**Client:** The target is a DUF6817 domain-containing protein from Vibrio: MDKNKVYGRHHTSHLVHTAKILSDNGCNAATVVAGALHSLYDDAPMYGNKGANYNDRDTIIDIVGRDVEQLIFLYSKVHTARDFKQISSNDGGFVIHTENGDILLSDSELNCLADILLSDMIEQIVWCVDHKKLFTIEEAQEHLAKLVEVSQYATLSIRQLFDRYWKMSCAQA

The starting nanobody, numbered sequentially, is: QVQLVESGGGLVQVGGSLRLSCVVSGSSYSLIMMGWYRQAPGKRREMVADIYSSGDIDYAGSVKGRFTISRDNAKKTSYLQMNNVKPEDTGVYYCRLLREGDYWGQGTQVTVSS

Modelled complex:
Amino acid sequence: MDKNKVYGRHHTSHLVHTAKILSDNGCNAATVVAGALHSLYDDAPMYGNKGANYNDRDTIIDIVGRDVEQLIFLYSKVHTARDFKQISSNDGGFVIHTENGDILLSDSELNCLADILLSDMIEQIVWCVDHKKLFTIEEAQEHLAKLVEVSQYATLSIRQLFDRYWKMSCAQA
Amino acid sequence: QVQLVESGGGLVQVGGSLRLSCVVSGSSYSLIMMGWYRQAPGKRREMVADIYSSGDIDYAGSVKGRFTISRDNAKKTSYLQMNNVKPEDTGVYYCRLLREGDYWGQGTQVTVSS
Repeated sequence: MDKNKVYGRHHTSHLVHTAKILSDNGCNAATVVAGALHSLYDDAPMYGNKGANYNDRDTIIDIVGRDVEQLIFLYSKVHTARDFKQISSNDGGFVIHTENGDILLSDSELNCLADILLSDMIEQIVWCVDHKKLFTIEEAQEHLAKLVEVSQYATLSIRQLFDRYWKMSCAQA
Repeated sequence: QVQLVESGGGLVQVGGSLRLSCVVSGSSYSLIMMGWYRQAPGKRREMVADIYSSGDIDYAGSVKGRFTISRDNAKKTSYLQMNNVKPEDTGVYYCRLLREGDYWGQGTQVTVSS
């Protein structure tokens, strides 16, 4: 049996559901596709899927387009809630100060990355709550609490989605 | 109602130390996150440090290694120990509490002088 199936979850299922959250909440096509592929560069091999490395970027651009590939690449560099707590603004954009170096972002790129990160994490948190052995409500609440800062950079629909889950977690705890 | 009271601000010499305290009153439930934020003149309010009920801590890169956040759950108090302060640490420091709502203190001024 595939090791990635031992606990009833395939990584591909997570990726598809992340993209569905983004699509259902009105995110543009580039963001939705980037959400489906958000782990392409670094995380996919860990889950037993074929991935890519940064030498493959031109090939990936040819397949999915420059805008999609750019979001996937940026997400491989900026993919934790902590990264969003280290933002400074400059004329015409933002700088995220990560442990792997500074990342320059346009307003639009920042919004898309926040949308992808929130959808990625909400999908995992909800799944882990539904499969009781992984998260208690209190653990889910703490994970959502860490995303509060990210939510202020998200598009309105994704921020409203986050707020609904946050409110639900507080009501049940 | 929930109230957050900061104390310990003031004037401090470059390279010196200062300890800020924030006492939460009016809360009977667990405090998910207690944090410290600061705002320098003409700048946005920025995170300095967050401490979660699990013990997880996040620091701003500009203060890591110099500042230490801690909490005393029995006293419903968070502390920010500021060591080796720099002129860029000058600003108003706000206590933040996250539970079912997002609560902020009134702020305490910290001024770093040469």

**Consultant:** All structures and binding outcomes here are computed predictions, not laboratory measurements.

**Client:** What happens with Asp58→Tyr and Arg96→Gly in the binder?

**Consultant:** Asp58 in CDR2 forms salt bridges with the target's Arg82 and Lys85, and Arg96 in CDR3 with its Glu149. Predicted affinity is far lower, and the candidate has no reliable pose. Losing complementary charges probably hurts, though neither substitution can be singled out.

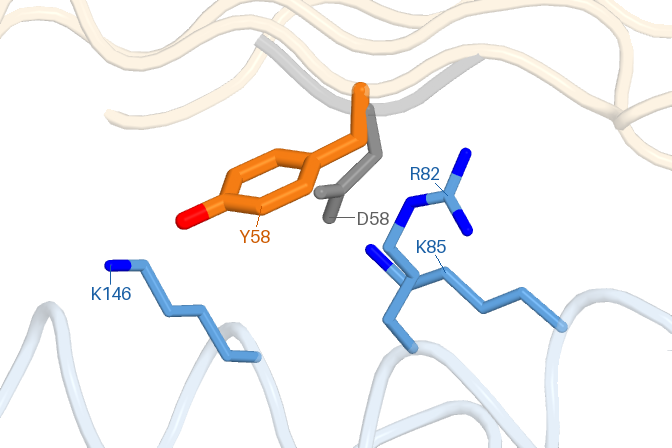
Asp58→Tyr overlaid on the parent's pose near target Arg82, Lys85 and Lys146, with the old side chain gray, the new orange and the target blue. Dashes in these pictures mark polar contacts in a single prediction; the text goes by what most predictions agree on, which may be fewer bonds.

**Client:** And Ser54→Ala with Tyr59→Pro?

**Consultant:** In CDR2, Ser54 hydrogen-bonds to target Glu142 through both side chain and backbone, while Tyr59's backbone bonds to target Arg82. This candidate underperforms in silico, and its placement is uncertain. Alanine lacks the hydroxyl, and proline may distort the backbone.

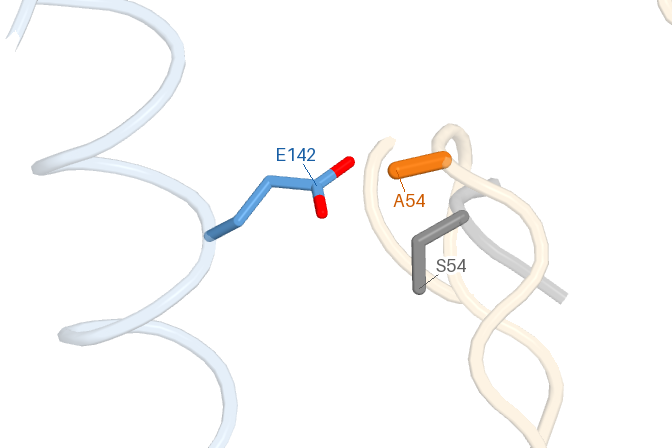
Ser54→Ala beside target Glu142.

**Client:** What about Tyr52→Arg with Tyr59→Leu?

**Consultant:** Tyr52 in CDR2 hydrogen-bonds to the target's Lys85 and rests against its Glu142 and Lys146; Tyr59 makes that backbone bond. Predicted affinity is much lower, with no dependable pose. Arginine may be repelled by the two lysines.

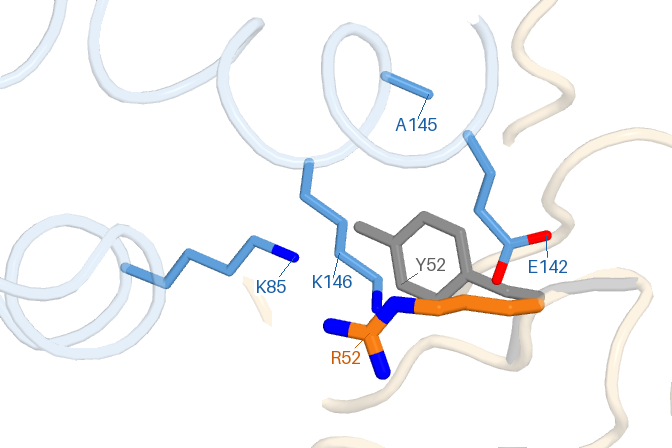
Tyr52→Arg overlaid on the parent's pose among target Lys85, Glu142, Ala145 and Lys146.

**Client:** How does Asp50→Gln fare?

**Consultant:** Asp50 in CDR2 forms a salt bridge with target Lys85. This substitution alone underperforms badly in silico. The new contacts are uncertain, but since glutamine is polar yet neutral, the negative charge is probably what matters.

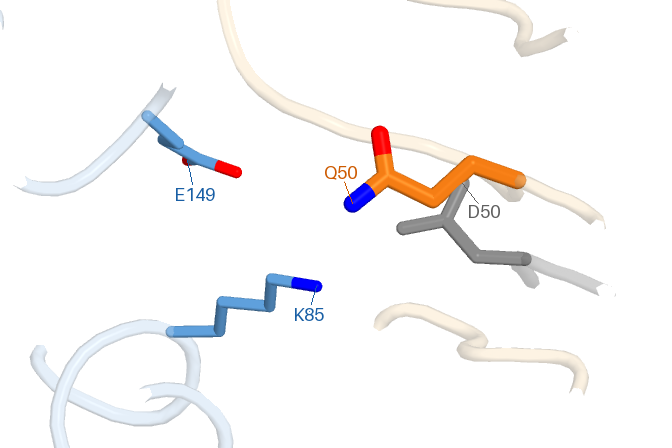
Asp50→Gln near target Lys85 and Glu149.

**Client:** What of Ser30→Arg with Glu100→Asp?

**Consultant:** Ser30 in CDR1 has no consistent partner, and Glu100 in CDR3 lies against target Cys170. Predicted affinity is higher, so this candidate replaces the starting design as the parent. Arg30 meets the target's Glu138 and hydrogen-bonds to its Gln141, while Asp100 keeps the cysteine contact. A long, positive side chain plausibly suits that acidic stretch of helix, although either substitution may contribute.

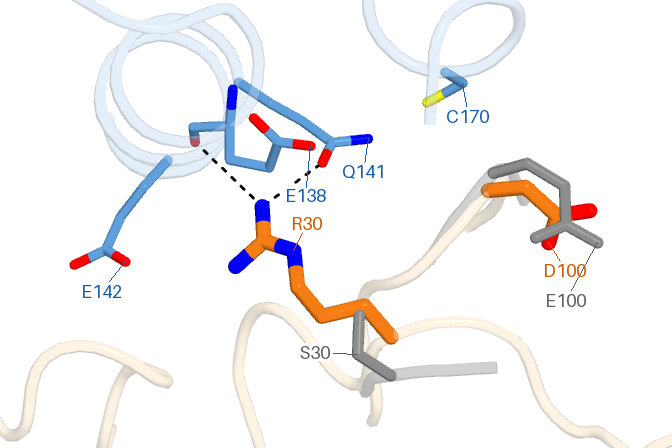
Ser30→Arg and Glu100→Asp with target Glu138, Gln141, Glu142 and Cys170.

**Client:** And Tyr52→Ile with Ser54→Tyr?

**Consultant:** Tyr52 bonds to the target's Lys85 and lies across its Glu142, Ala145 and Lys146; Ser54 bonds to the same glutamate. The candidate heavily underperforms the parent in silico and cannot be placed reliably. Isoleucine lacks the ring and hydroxyl, which may explain the drop, but Tyr54 could also fit poorly.

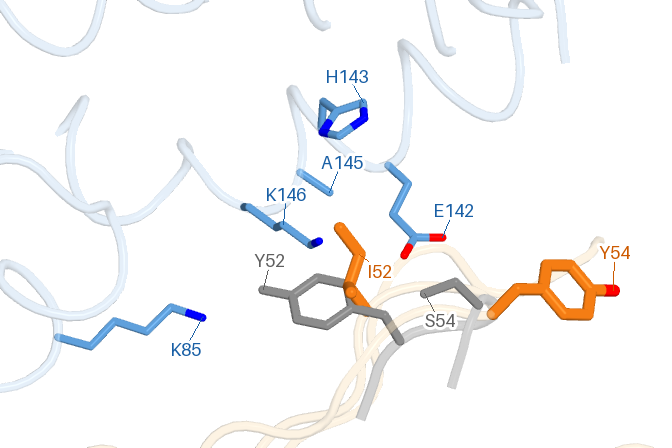
Tyr52→Ile and Ser54→Tyr overlaid on the parent's pose near target Lys85, Glu142, His143 and Lys146.

**Client:** What do Arg99→Leu and Asp100→Trp do?

**Consultant:** Arg99 in CDR3 only grazes target Trp166 and Cys170, while Asp100 sits against that cysteine. Predicted affinity is far lower, and no clear pose emerges. Tryptophan may be too bulky where a smaller acid fits, though the two effects are not separated here.

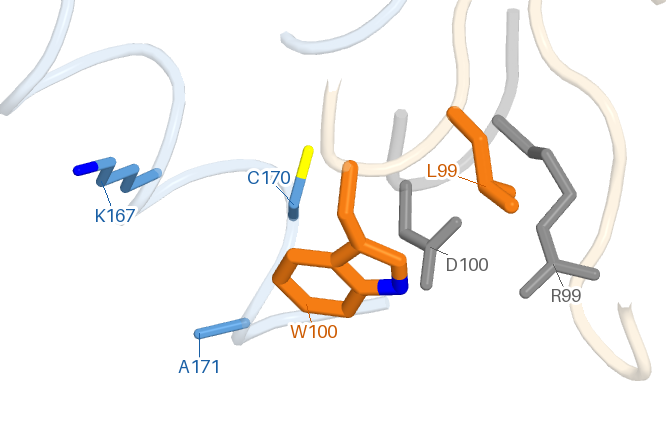
Arg99→Leu and Asp100→Trp near target Lys167, Cys170 and Ala171.

**Client:** How about Arg30→Lys with Asp56→Ser?

**Consultant:** Arg30 engages target Glu138 and Gln141. Asp56 in CDR2 forms a salt bridge with the target's Lys146, while sitting near its like-charged Glu142. The candidate underperforms in silico. Both new residues merely skim those partners, and the binder also loses the bonds from Ser53 and Ser54's backbone to target Glu142, plus Asp100's cysteine contact. Shorter side chains may loosen the fit beyond their own positions.

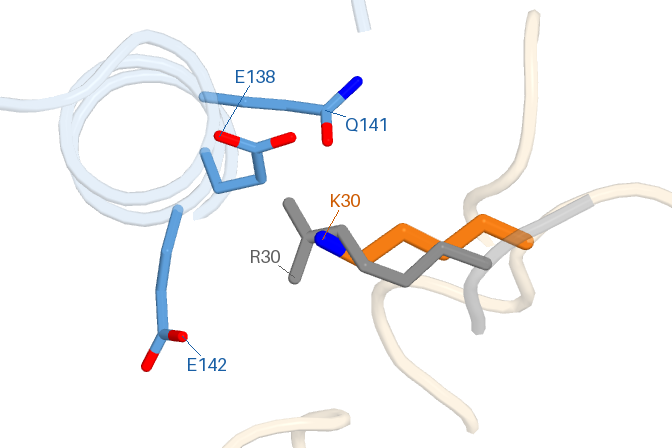
Arg30→Lys beside target Glu138, Gln141 and Glu142.

**Client:** And Tyr52→Asn with Arg99→Lys?

**Consultant:** Tyr52 links target Lys85 with the helix around Ala145, whereas Arg99 just brushes target Trp166 and Cys170. Much lower predicted affinity results, without a trustworthy pose. Lysine is a conservative change at a marginal contact, so losing the aromatic ring is the likelier cause.

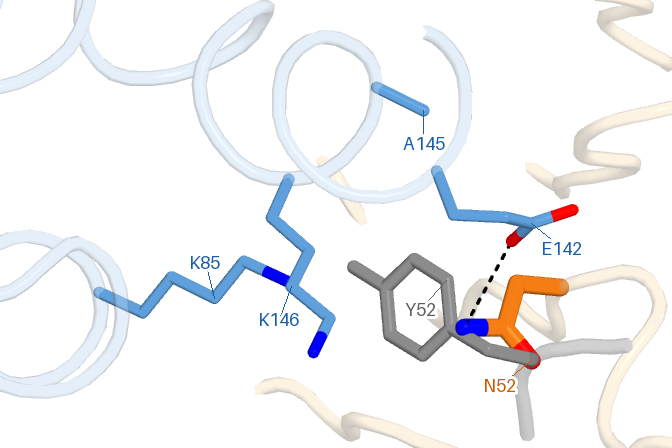
Tyr52→Asn among target Lys85, Glu142, Ala145 and Lys146.

**Client:** What comes of Arg30→Gln, Asp56→Leu and Asp100→Arg?

**Consultant:** On the target, Arg30 meets Glu138 and Gln141, Asp56 pairs with Lys146, and Asp100 touches Cys170. In silico this candidate underperforms by a wide margin, its contacts unresolved. Removing two charges and reversing another probably spoils the electrostatic match.

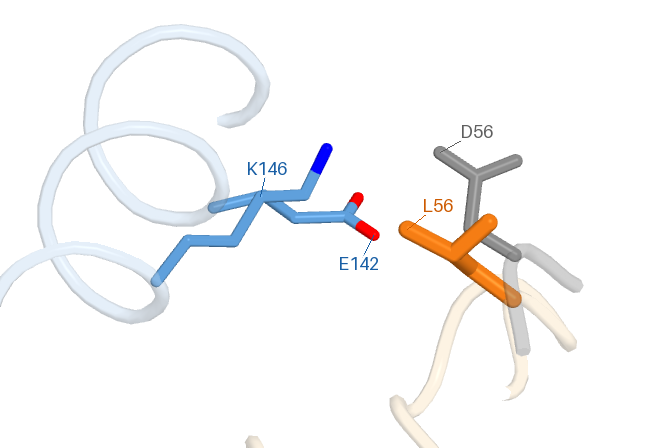
Asp56→Leu near target Glu142 and Lys146.

**Client:** What about Tyr29→Gly, Ser54→Lys and Ile57→Val?

**Consultant:** Tyr29 in CDR1 grazes target Ala173, Ser54 bonds to target Glu142, and Ile57 in CDR2 has no lasting contact. Predicted affinity is about unchanged, so the parent stays. Lys54 keeps the backbone bond and leans on the glutamate, suggesting the hydroxyl is replaceable. Gly29 and Val57 have no regular partners. Elsewhere, Asp58 gains close contact with target Arg82, while Asp100 loses target Cys170.

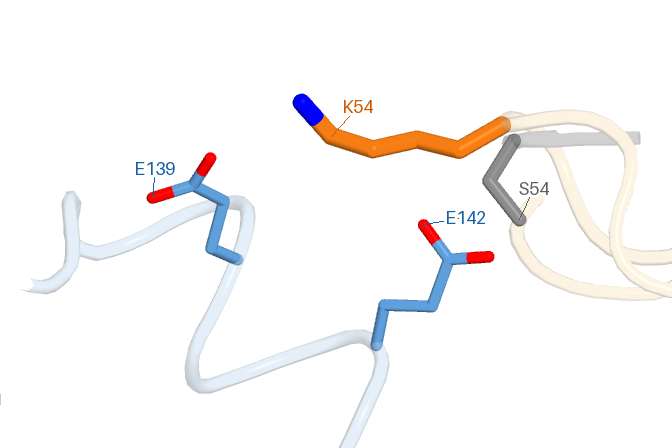
Ser54→Lys beside target Glu139 and Glu142.

**Client:** And Arg30→Ala with Ser53→Leu?

**Consultant:** Arg30 contacts target Glu138 and Gln141, and Ser53 in CDR2 hydrogen-bonds to target Glu142. Predicted affinity is far lower, leaving the pose in doubt. Alanine lacks arginine's reach, and leucine would put a greasy group beside a charge; either could be responsible.

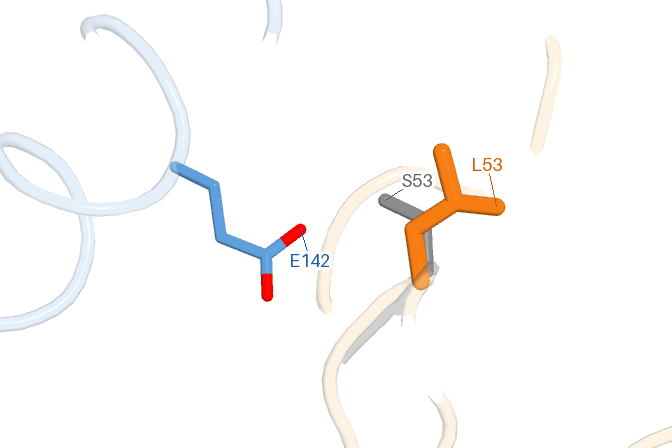
Ser53→Leu overlaid on the parent's pose beside target Glu142.

**Client:** How does Tyr29→Gly do alone?

**Consultant:** Tyr29 makes only glancing contact with target Ala173. The candidate outperforms in silico and becomes the parent. Gly29 has no persistent partner, so contacts do not explain the gain; perhaps the loop settles more easily. Ser54→Lys and Ile57→Val together apparently cancel this benefit in the earlier candidate.

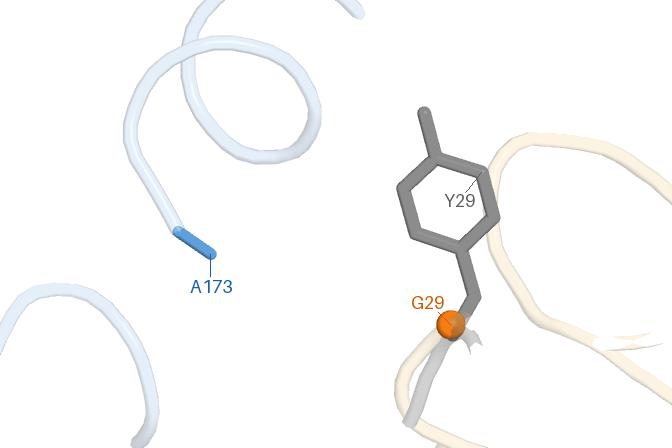
Tyr29→Gly near target Ala173.

**Client:** What happens with Ser28→Thr, Ser53→His and Tyr59→Gly?

**Consultant:** Ser28 in CDR1 has no stable contact, Ser53 bonds to target Glu142, and Tyr59's backbone bonds to target Arg82. Predicted affinity is higher, and all three substitutions enter the parent. Thr28 still lacks a partner, while His53 and Gly59 only brush theirs. The contacts offer no reason for the gain, but suggest both hydrogen bonds are dispensable.

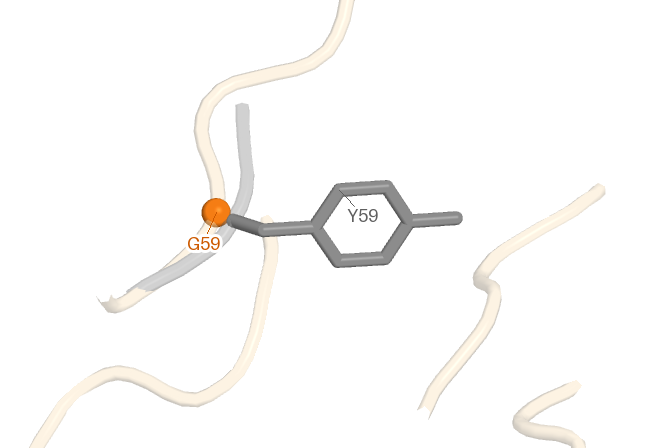
Tyr59→Gly, with no target residue close enough to draw.

**Client:** And Ile32→Val with Arg99→Leu?

**Consultant:** Ile32 in CDR1 rests against target Gln141 and Trp166, and Arg99 skims target Trp166 and Cys170. This candidate outperforms the parent in silico, and both substitutions are kept. Val32 retains only the glutamine contact, and Leu99 remains peripheral. Asp100 gains a backbone hydrogen bond to target Trp166, though Arg96 now approaches the target's like-charged Lys85. Smaller side chains may let CDR3 settle closer. Leucine's acceptance here also points to tryptophan as the problem in the earlier pairing.

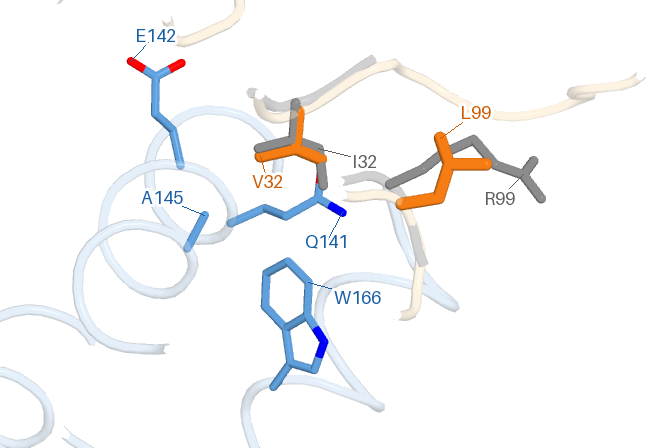
Ile32→Val and Arg99→Leu with target Gln141, Glu142, Ala145 and Trp166.

**Client:** Which design is best overall?

**Consultant:** That last candidate, whose predicted affinity is far higher than the starting design's and whose modelled interface is confident. It carries Ser28→Thr, Tyr29→Gly, Ser30→Arg, Ile32→Val, Ser53→His, Tyr59→Gly, Arg99→Leu and Glu100→Asp.

Its sequence is: QVQLVESGGGLVQVGGSLRLSCVVSGSTGRLVMMGWYRQAPGKRREMVADIYHSGDIDGAGSVKGRFTISRDNAKKTSYLQMNNVKPEDTGVYYCRLLLDGDYWGQGTQVTVSS

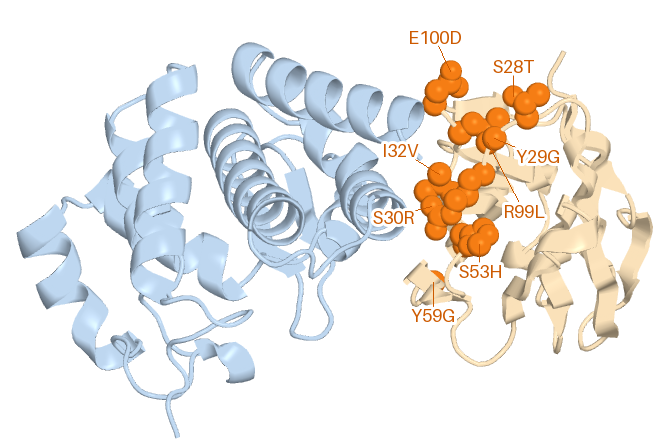
The final complex, with the target pale blue, the binder pale orange and side chains that differ from the start as orange spheres.

**Client:** What does this target want from a binder?

**Consultant:** The predictions favor matched charges around an aromatic Tyr52. Binder acids at 50 and 58 pair with target Lys85, an acid at 56 with target Lys146, and Arg96 with target Glu149. Of these, only Asp50 is tested alone. Arginine is favored at 30, where it reaches target Glu138 and Gln141 and, in the final design, forms a salt bridge with target Glu142. Ser54 hydrogen-bonds to that glutamate too, and a small acid at 100 fits beside target Trp166 and Cys170. The binder's Val32, Met47 and Leu98 supply nonpolar contact, though the last two are never varied.

The predictions also favor glycine at 29 and leave room for change at 28, 53, 59 and 99. They argue against neutralizing the paired charges, replacing Tyr52, shortening Arg30, or placing a bulky or positive side chain at 100.